# Substitutions in a minibinder against a glyoxalase-like protein

The starting design is a 67-residue minibinder with two helices. Helix 1 lies across the target's strands, helix 2 rests against its loops, and the binder's N-terminal loop runs alongside a strand. The target is a glyoxalase/bleomycin resistance-like N-terminal domain-containing protein.

Target sequence: MPRVSHFDIPVDDPARAQKFYEEVFDWKFDKWDGPMDYWLVKTGDDEPGINGGLSKRIPGQMGITNTINVPSVDEFTKKVIEKGGQLIVPKIAISKIGWFAQCMDTEGNAFGIIEMNEKAE

Starting design: QPKKFFSKKEVAFIALVFAAQRFLTASLNLKILLENGDDNKEDERELKEAIEEAKIVMKYVEKEYLQ

Computed backbone of the complex, before any changes:
């Protein structure tokens, strides 16, 4: 069953935003040790929920984006188009994780779909 | 000292999804900016940088987490 598995929060001030979510919801943040500033967002430990990320906003990025797990990116991109959405960029392989595509719904909101497959690429 | 809340596998997933989304969003917004004839050179520069950073992130995660 396709479910949201990840979200990304674009922010103008990472410290301000992290403090807000920590104080209101007790969310936890790991600053990633990678090659750019990115914070992993833990919203819970044992209870049902999803985790996400937080990063500096880029021009034109409006709001939170969701990523939906699907059984097949090929099948679901066809469904998105058939039901009035758009495929923004064709399927790409995320090595050893799966395939990812970015779509737009009928309302102009961007979202991602991902097919988990350790054999990708 | 803050504790790590995510496993190595979880970090790889989250970072790669982020990088894919960043690459695609920046590419789309750059295309829109250029097609509209928008003379916002700072936005254009930031979007081009975001595209390159996303590529760097993807290569970094593949090397460091997925070997």
């Amino acid at each position: 069953m396709p479910r949201v598995s990840h979200f990304d929060i674009p922010v103008d001030d990472p410290a301000r935003a992290q403090k807000f979510y920590e104080e209101v919801f007790d969310w936890k943040f790991d600053k990633w040790d990678g090659p750019m500033d990115y914070w992993l967002v833990k919203t819970g430990d044992d209870e049902p929920g999803i985790n996400g990320g937080l990063s500096k906003r880029i021009p034109g990025q409006m709001g939170i984006t969701n990523t939906i797990n699907v059984p097949s990116v090929d099948e679901f991109t066809k469904k998105v188009i058939e039901k009035g959405g758009q495929l923004i960029v064709p399927k790409i392989a995320i090595s050893k994780i799966g395939w990812f595509a970015q779509c737009m719904d009928t309302e102009g909101n961007a979202f991602g779909i991902i097919e988990m497959n350790e054999k990708a690429e | 000292q803050p504790k790590k809340f995510f496993s190595k596998k979880e970090v790889a997933f989250i970072a790669l999804v982020f990088a894919a989304q960043r690459f695609l969003t920046a590419s789309l917004n750059l295309k829109i900016l250029l097609e509209n004839g928008d003379d916002n050179k700072e936005d254009e520069r930031e979007l081009k940088e975001a595209i390159e950073e996303a590529k760097i992130v993807m290569k970094y995660v593949e090397k460091e987490y997925l070997q």

All structures and outcomes here are computed predictions, so real binding may differ. Substitutions are always in the binder, and each mutant is built on and compared with the current lead, initially the starting design.

## Mutant 1

Q: What does Q to N at position 21, in helix 1, do?

A: Predicted binding stays about the same. The shorter amide hydrogen-bonds to target T67 instead of T65 and leaves target F100, apparently an even trade.

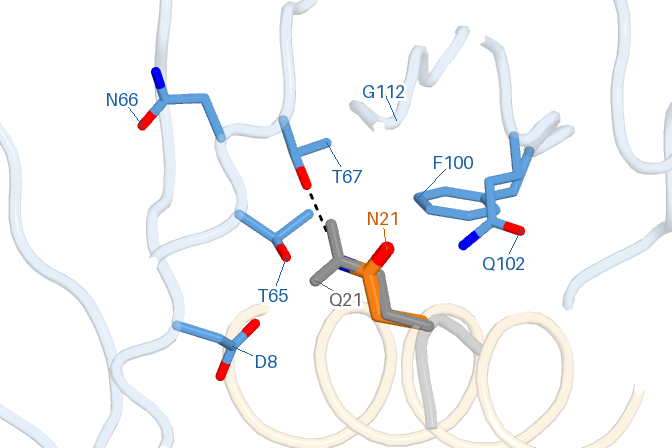
Q to N at position 21, old side chain gray and new orange, with target T65, T67 and F100 in blue. Throughout, dashed lines are the polar contacts of just the one model drawn; some don't hold up in repeat predictions, and the text doesn't count them.

## Mutant 2

Q: How about Q to Y at position 21?

A: It is expected to make little difference. The ring packs against target T65, F100 and Q102, perhaps compensating for the lost hydrogen bond to T65.

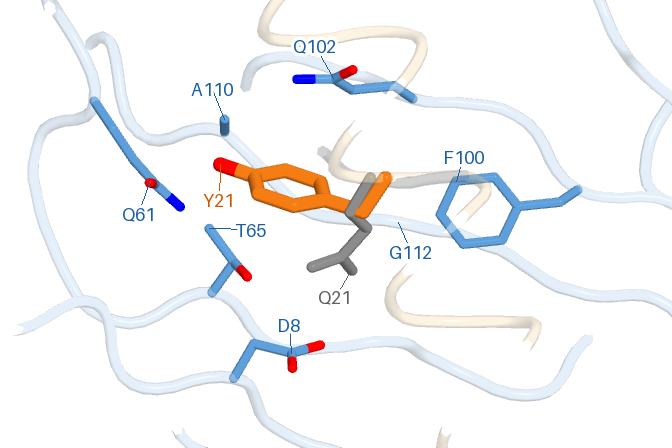
Q to Y at position 21, with target T65, F100 and Q102.

## Mutant 3

Q: How does R to N at position 22, in helix 1, fare?

A: This mutant is predicted to bind worse. Arginine hydrogen-bonds to target S55 and the K56 backbone and leans on I58. Asparagine only grazes target I58 and Q61, probably being too small to fill this space.

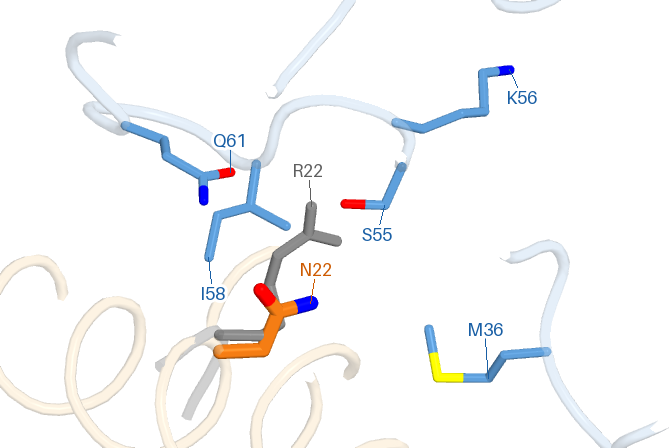
R to N at position 22, with target S55, K56 and I58.

## Mutant 4

Q: What follows from F to L at position 18 with I to L at position 56, one in each helix?

A: Together they are expected to hurt. Binder L18 keeps target M36 and Y38 but loses S55, while position 56 still meets target P35. Losing the ring may matter, though neither substitution is tested alone.

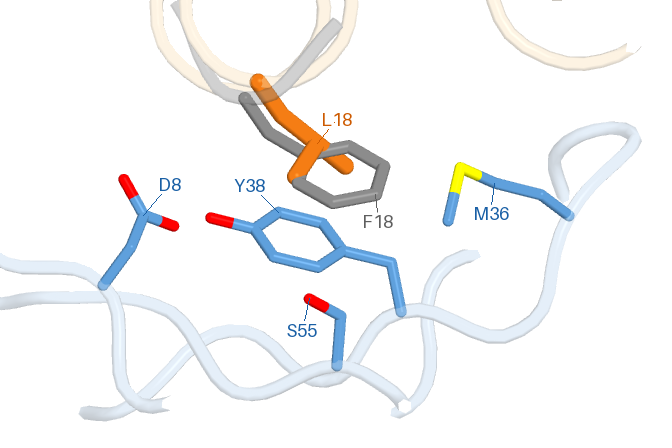
F to L at position 18, with target M36, Y38 and S55.

## Mutant 5

Q: What is the effect of A to R at position 15, in helix 1?

A: The design is predicted to bind far worse. Arginine touches target W32, as alanine does, but binder V11 and Y65 lose their contacts with that tryptophan. A long, charged side chain plausibly disrupts this hydrophobic cluster.

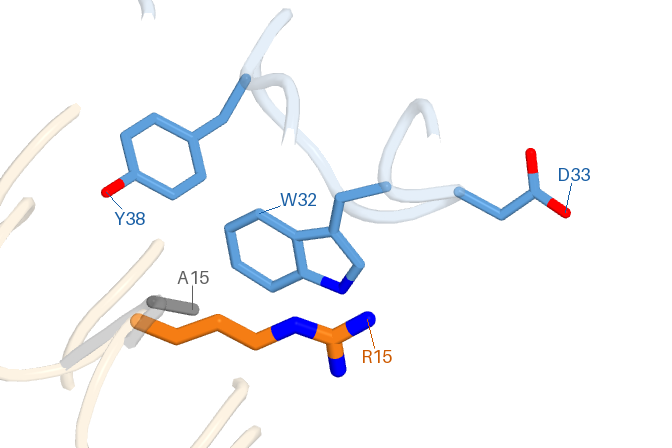
A to R at position 15, with target W32, D33 and Y38.

## Mutant 6

Q: What happens with E to M at position 53, in helix 2?

A: It is expected to help, and this mutant becomes the current lead. Glutamate only brushes target M36, whereas methionine packs against both P35 and M36. A flexible, nonpolar side chain likely suits this greasy loop better than a charge does.

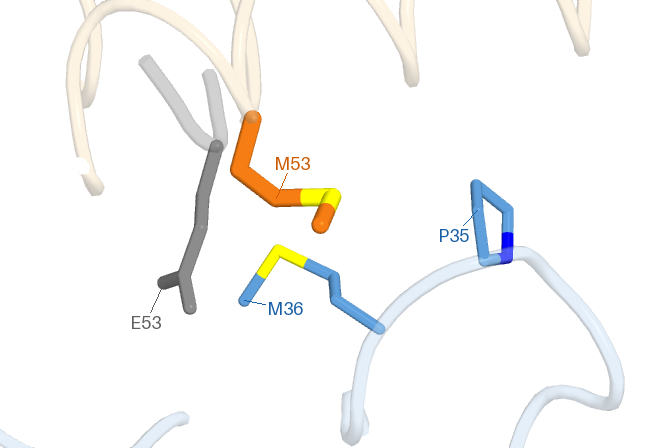
E to M at position 53, with target P35 and M36.

## Mutant 7

Q: How does K to S at position 3, in the N-terminal loop, compare?

A: The mutant is predicted to bind better and takes over as the current lead. Lysine has no lasting contact, while serine hydrogen-bonds to target D30. That bond may anchor the loop, although binder F5 and F6 each give up a contact with the same aspartate.

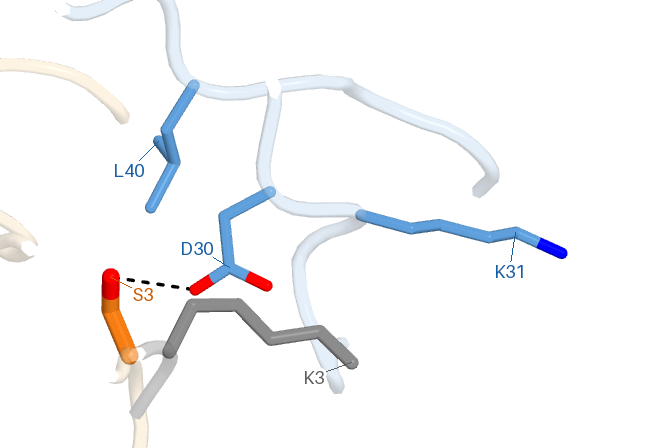
K to S at position 3, with target D30 and K31.

## Mutant 8

Q: What comes of Q to N at position 21 with L to G at position 24, both in helix 1?

A: The pair is expected to help, and both are carried forward. Binder N21 replaces a hydrogen bond to target T65 with bonds to T67 and Q102. Glycine gives up most of leucine's packing against target V89, I92, F100 and Q102. Asparagine alone changes little in the starting design, so removing leucine may let it settle in, but glycine is never tested separately.

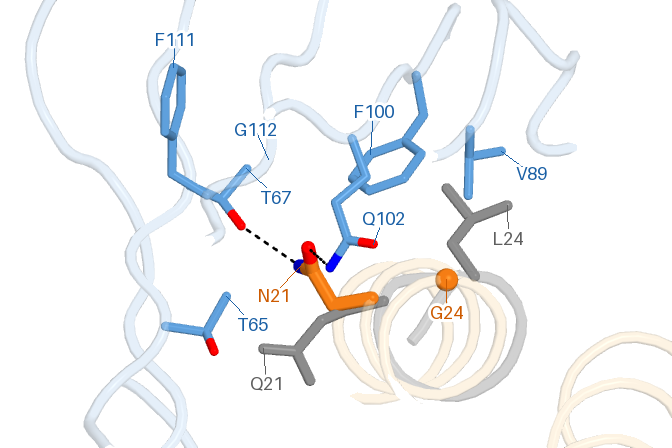
Q to N at position 21 and L to G at position 24, with target T67, V89 and Q102.

## Mutant 9

Q: What about F to W at position 13 with F to Y at position 18, both in helix 1?

A: Worse binding is predicted. Binder W13 keeps target I97 and M116 but loses H6. Binder Y18 retains phenylalanine's contacts, while binder R22 loses its hydrogen bond to target S55. Either larger, more polar side chain could be responsible.

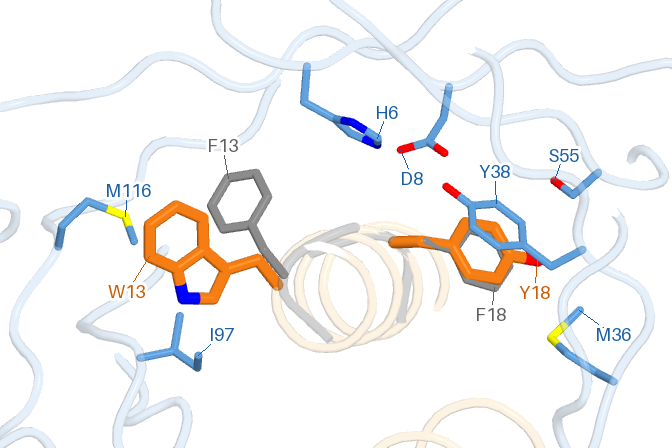
F to W at position 13 and F to Y at position 18, with target H6, S55 and I97.

## Mutant 10

Q: How do K to Y at position 9 and A to M at position 15 affect helix 1's interface?

A: Expected binding hardly moves. Position 9 swaps a salt bridge with target E118 for packing against I97. Methionine keeps target W32 and adds Y38, suggesting that position 15 can accept some uncharged bulk.

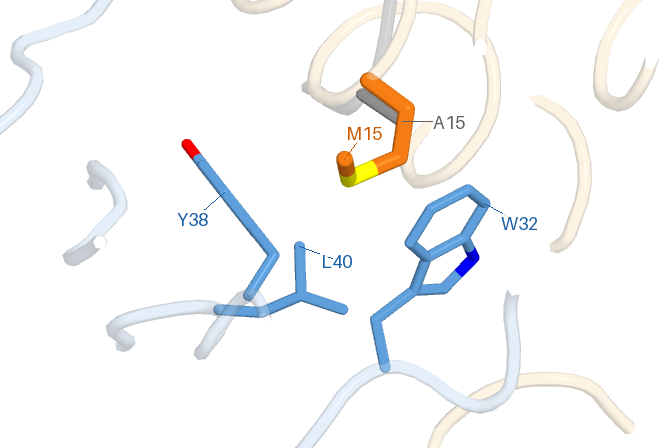
A to M at position 15, with target W32 and Y38.

## Mutant 11

Q: What does R to H at position 22 do?

A: This mutant is predicted to bind about as well. Histidine loses the hydrogen bonds to target S55 and K56 but stays against I58. Given the asparagine result, that packing may matter more than the bonds.

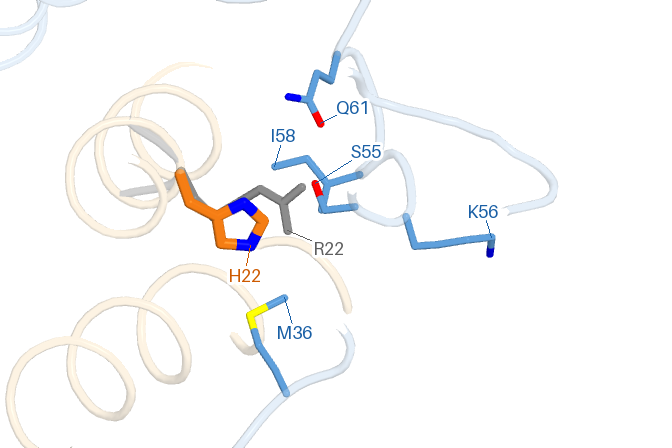
R to H at position 22, with target S55, K56 and I58.

## Mutant 12

Q: What results from I to Y at position 14 with N to T at position 21, both in helix 1?

A: These substitutions are expected to hurt. Tyrosine stays against target H6 and L40, with a backbone hydrogen bond replacing the packing on Y38. Threonine keeps only target T65. The lost bonds to target T67 and Q102 are a plausible cause, though tyrosine may contribute.

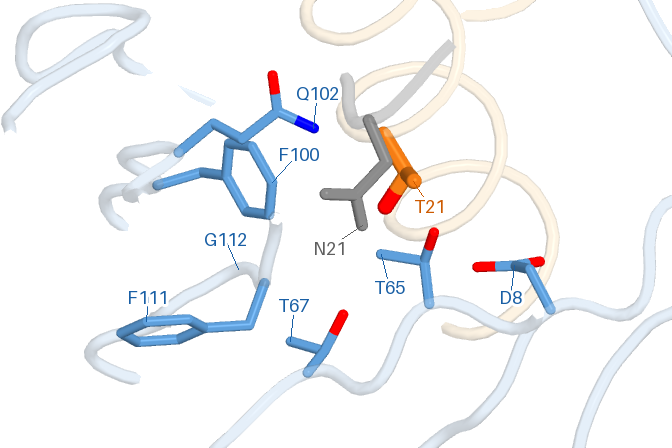
N to T at position 21, with target T65, T67 and Q102.

## Mutant 13

Q: How does A to G at position 19, in helix 1, fare?

A: No real change in binding is predicted. Neither residue makes a stable contact with the target, so the methyl group seems dispensable.

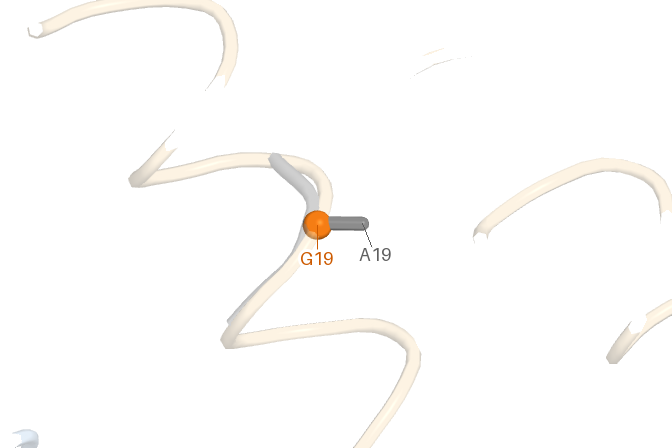
A to G at position 19, with no target residue near enough to draw.

## Mutant 14

Q: What happens with L to Y at position 28, in helix 1?

A: It is expected neither to help nor to hurt. Tyrosine keeps target I88 and also reaches M104, a gain possibly offset by binder K9 losing its salt bridge.

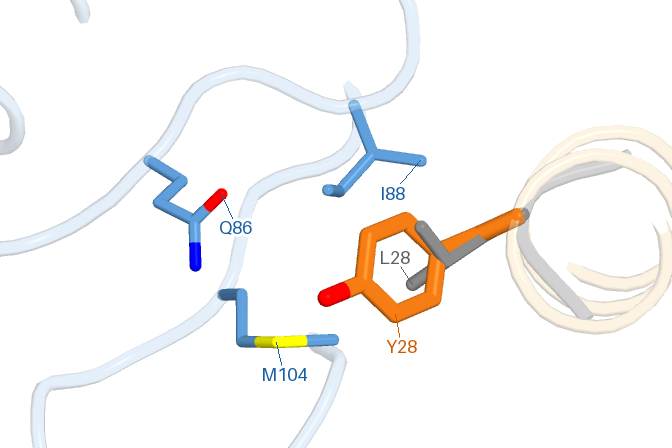
L to Y at position 28, with target I88 and M104.

## Mutant 15

Q: What about V to T at position 61, in helix 2?

A: Predicted binding is similar. The more polar threonine nearly loses valine's contact with target W32, but other binder residues still surround that ring, which may cushion the loss.

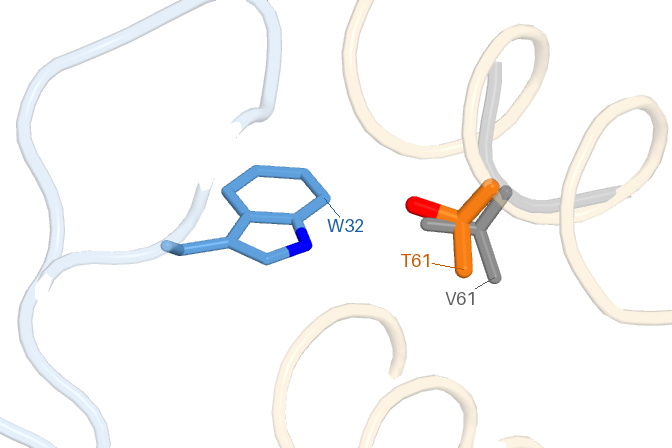
V to T at position 61, with target W32.

## Mutant 16

Q: What comes of A to M at position 50 with I to M at position 56, both in helix 2?

A: The mutant is predicted to bind worse. Position 50 goes from skimming target I58 to packing against it and M36, yet binder M56 and M53 both lose target P35. Uncovering that proline may outweigh the gain.

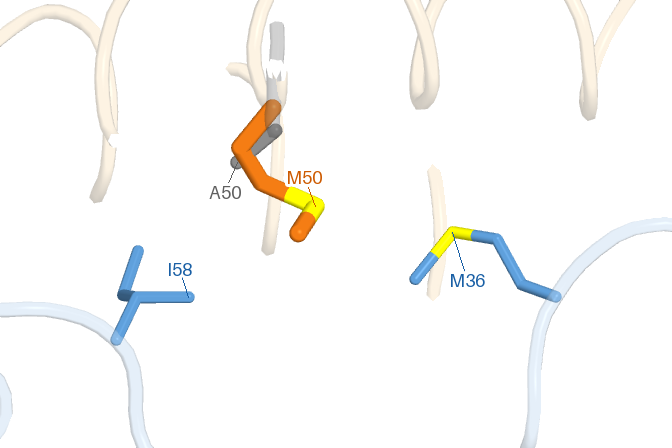
A to M at position 50, with target M36 and I58.

## Mutant 17

Q: How do V to Y at position 17 and L to W at position 28, both in helix 1, fare?

A: The combination is expected to hurt. Tyrosine keeps target H6 but trades T67 for I114, while tryptophan, like leucine, meets only target I88. The rings may crowd the helix against the strands, but the contacts leave the cause unclear.

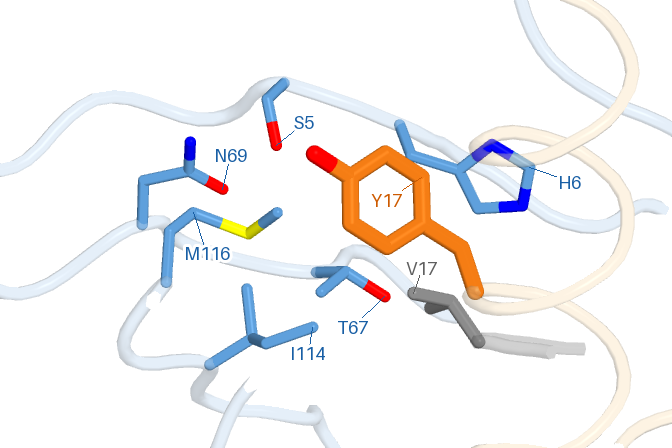
V to Y at position 17, with target H6, T67 and I114.

## Mutant 18

Q: What follows from F to L at position 5, in the N-terminal loop, with M to E at position 53?

A: The design is predicted to bind much as before. Leucine keeps target K28, D30 and K42 and adds F29, while glutamate loses target P35 and scarcely reaches M36. Since methionine is favored in mutant 6, the two substitutions may cancel.

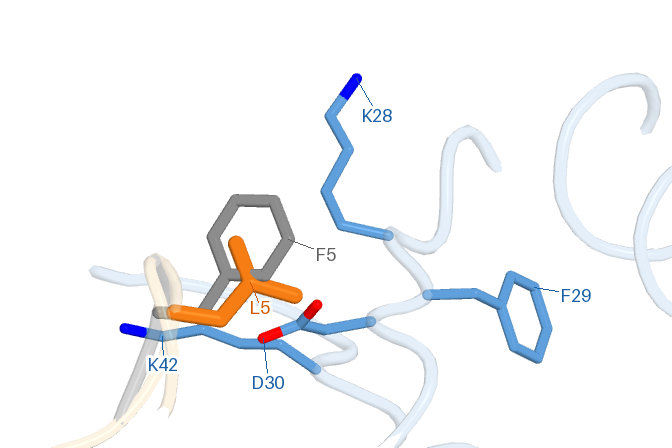
F to L at position 5, with target K28, F29, D30 and K42.

## What this target wants

The best design is mutant 8, predicted to bind far better than the start. It carries K to S at position 3, Q to N at position 21, L to G at position 24 and E to M at position 53.

Final design: QPSKFFSKKEVAFIALVFAANRFGTASLNLKILLENGDDNKEDERELKEAIEMAKIVMKYVEKEYLQ

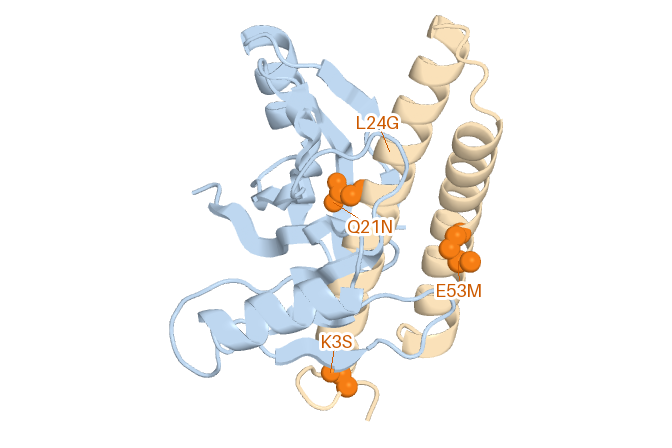
The final complex, target pale blue and binder pale orange, with side chains that differ from the start as orange spheres.

The predictions favor a hydrophobic face on helix 1, with binder F13, I14, V17 and F18 covering the target surface around H6 and Y38. Beside it they favor asparagine at position 21, paired with glycine at 24, bonding to target T67 and Q102. Position 22 appears to need enough size to pack against target I58, as arginine and histidine have.

Around the target's W32, P35 and M36, the predictions favor nonpolar cover from binder A15, M53, I56 and V57. In the N-terminal loop, they favor serine at position 3, bonding to target D30.

The clearest thing to avoid is arginine at position 15, followed by asparagine at 22. Larger aromatics at 13, 14 or 17, and replacements for binder F18 or I56, also appear in designs predicted to bind worse, though always alongside a second substitution.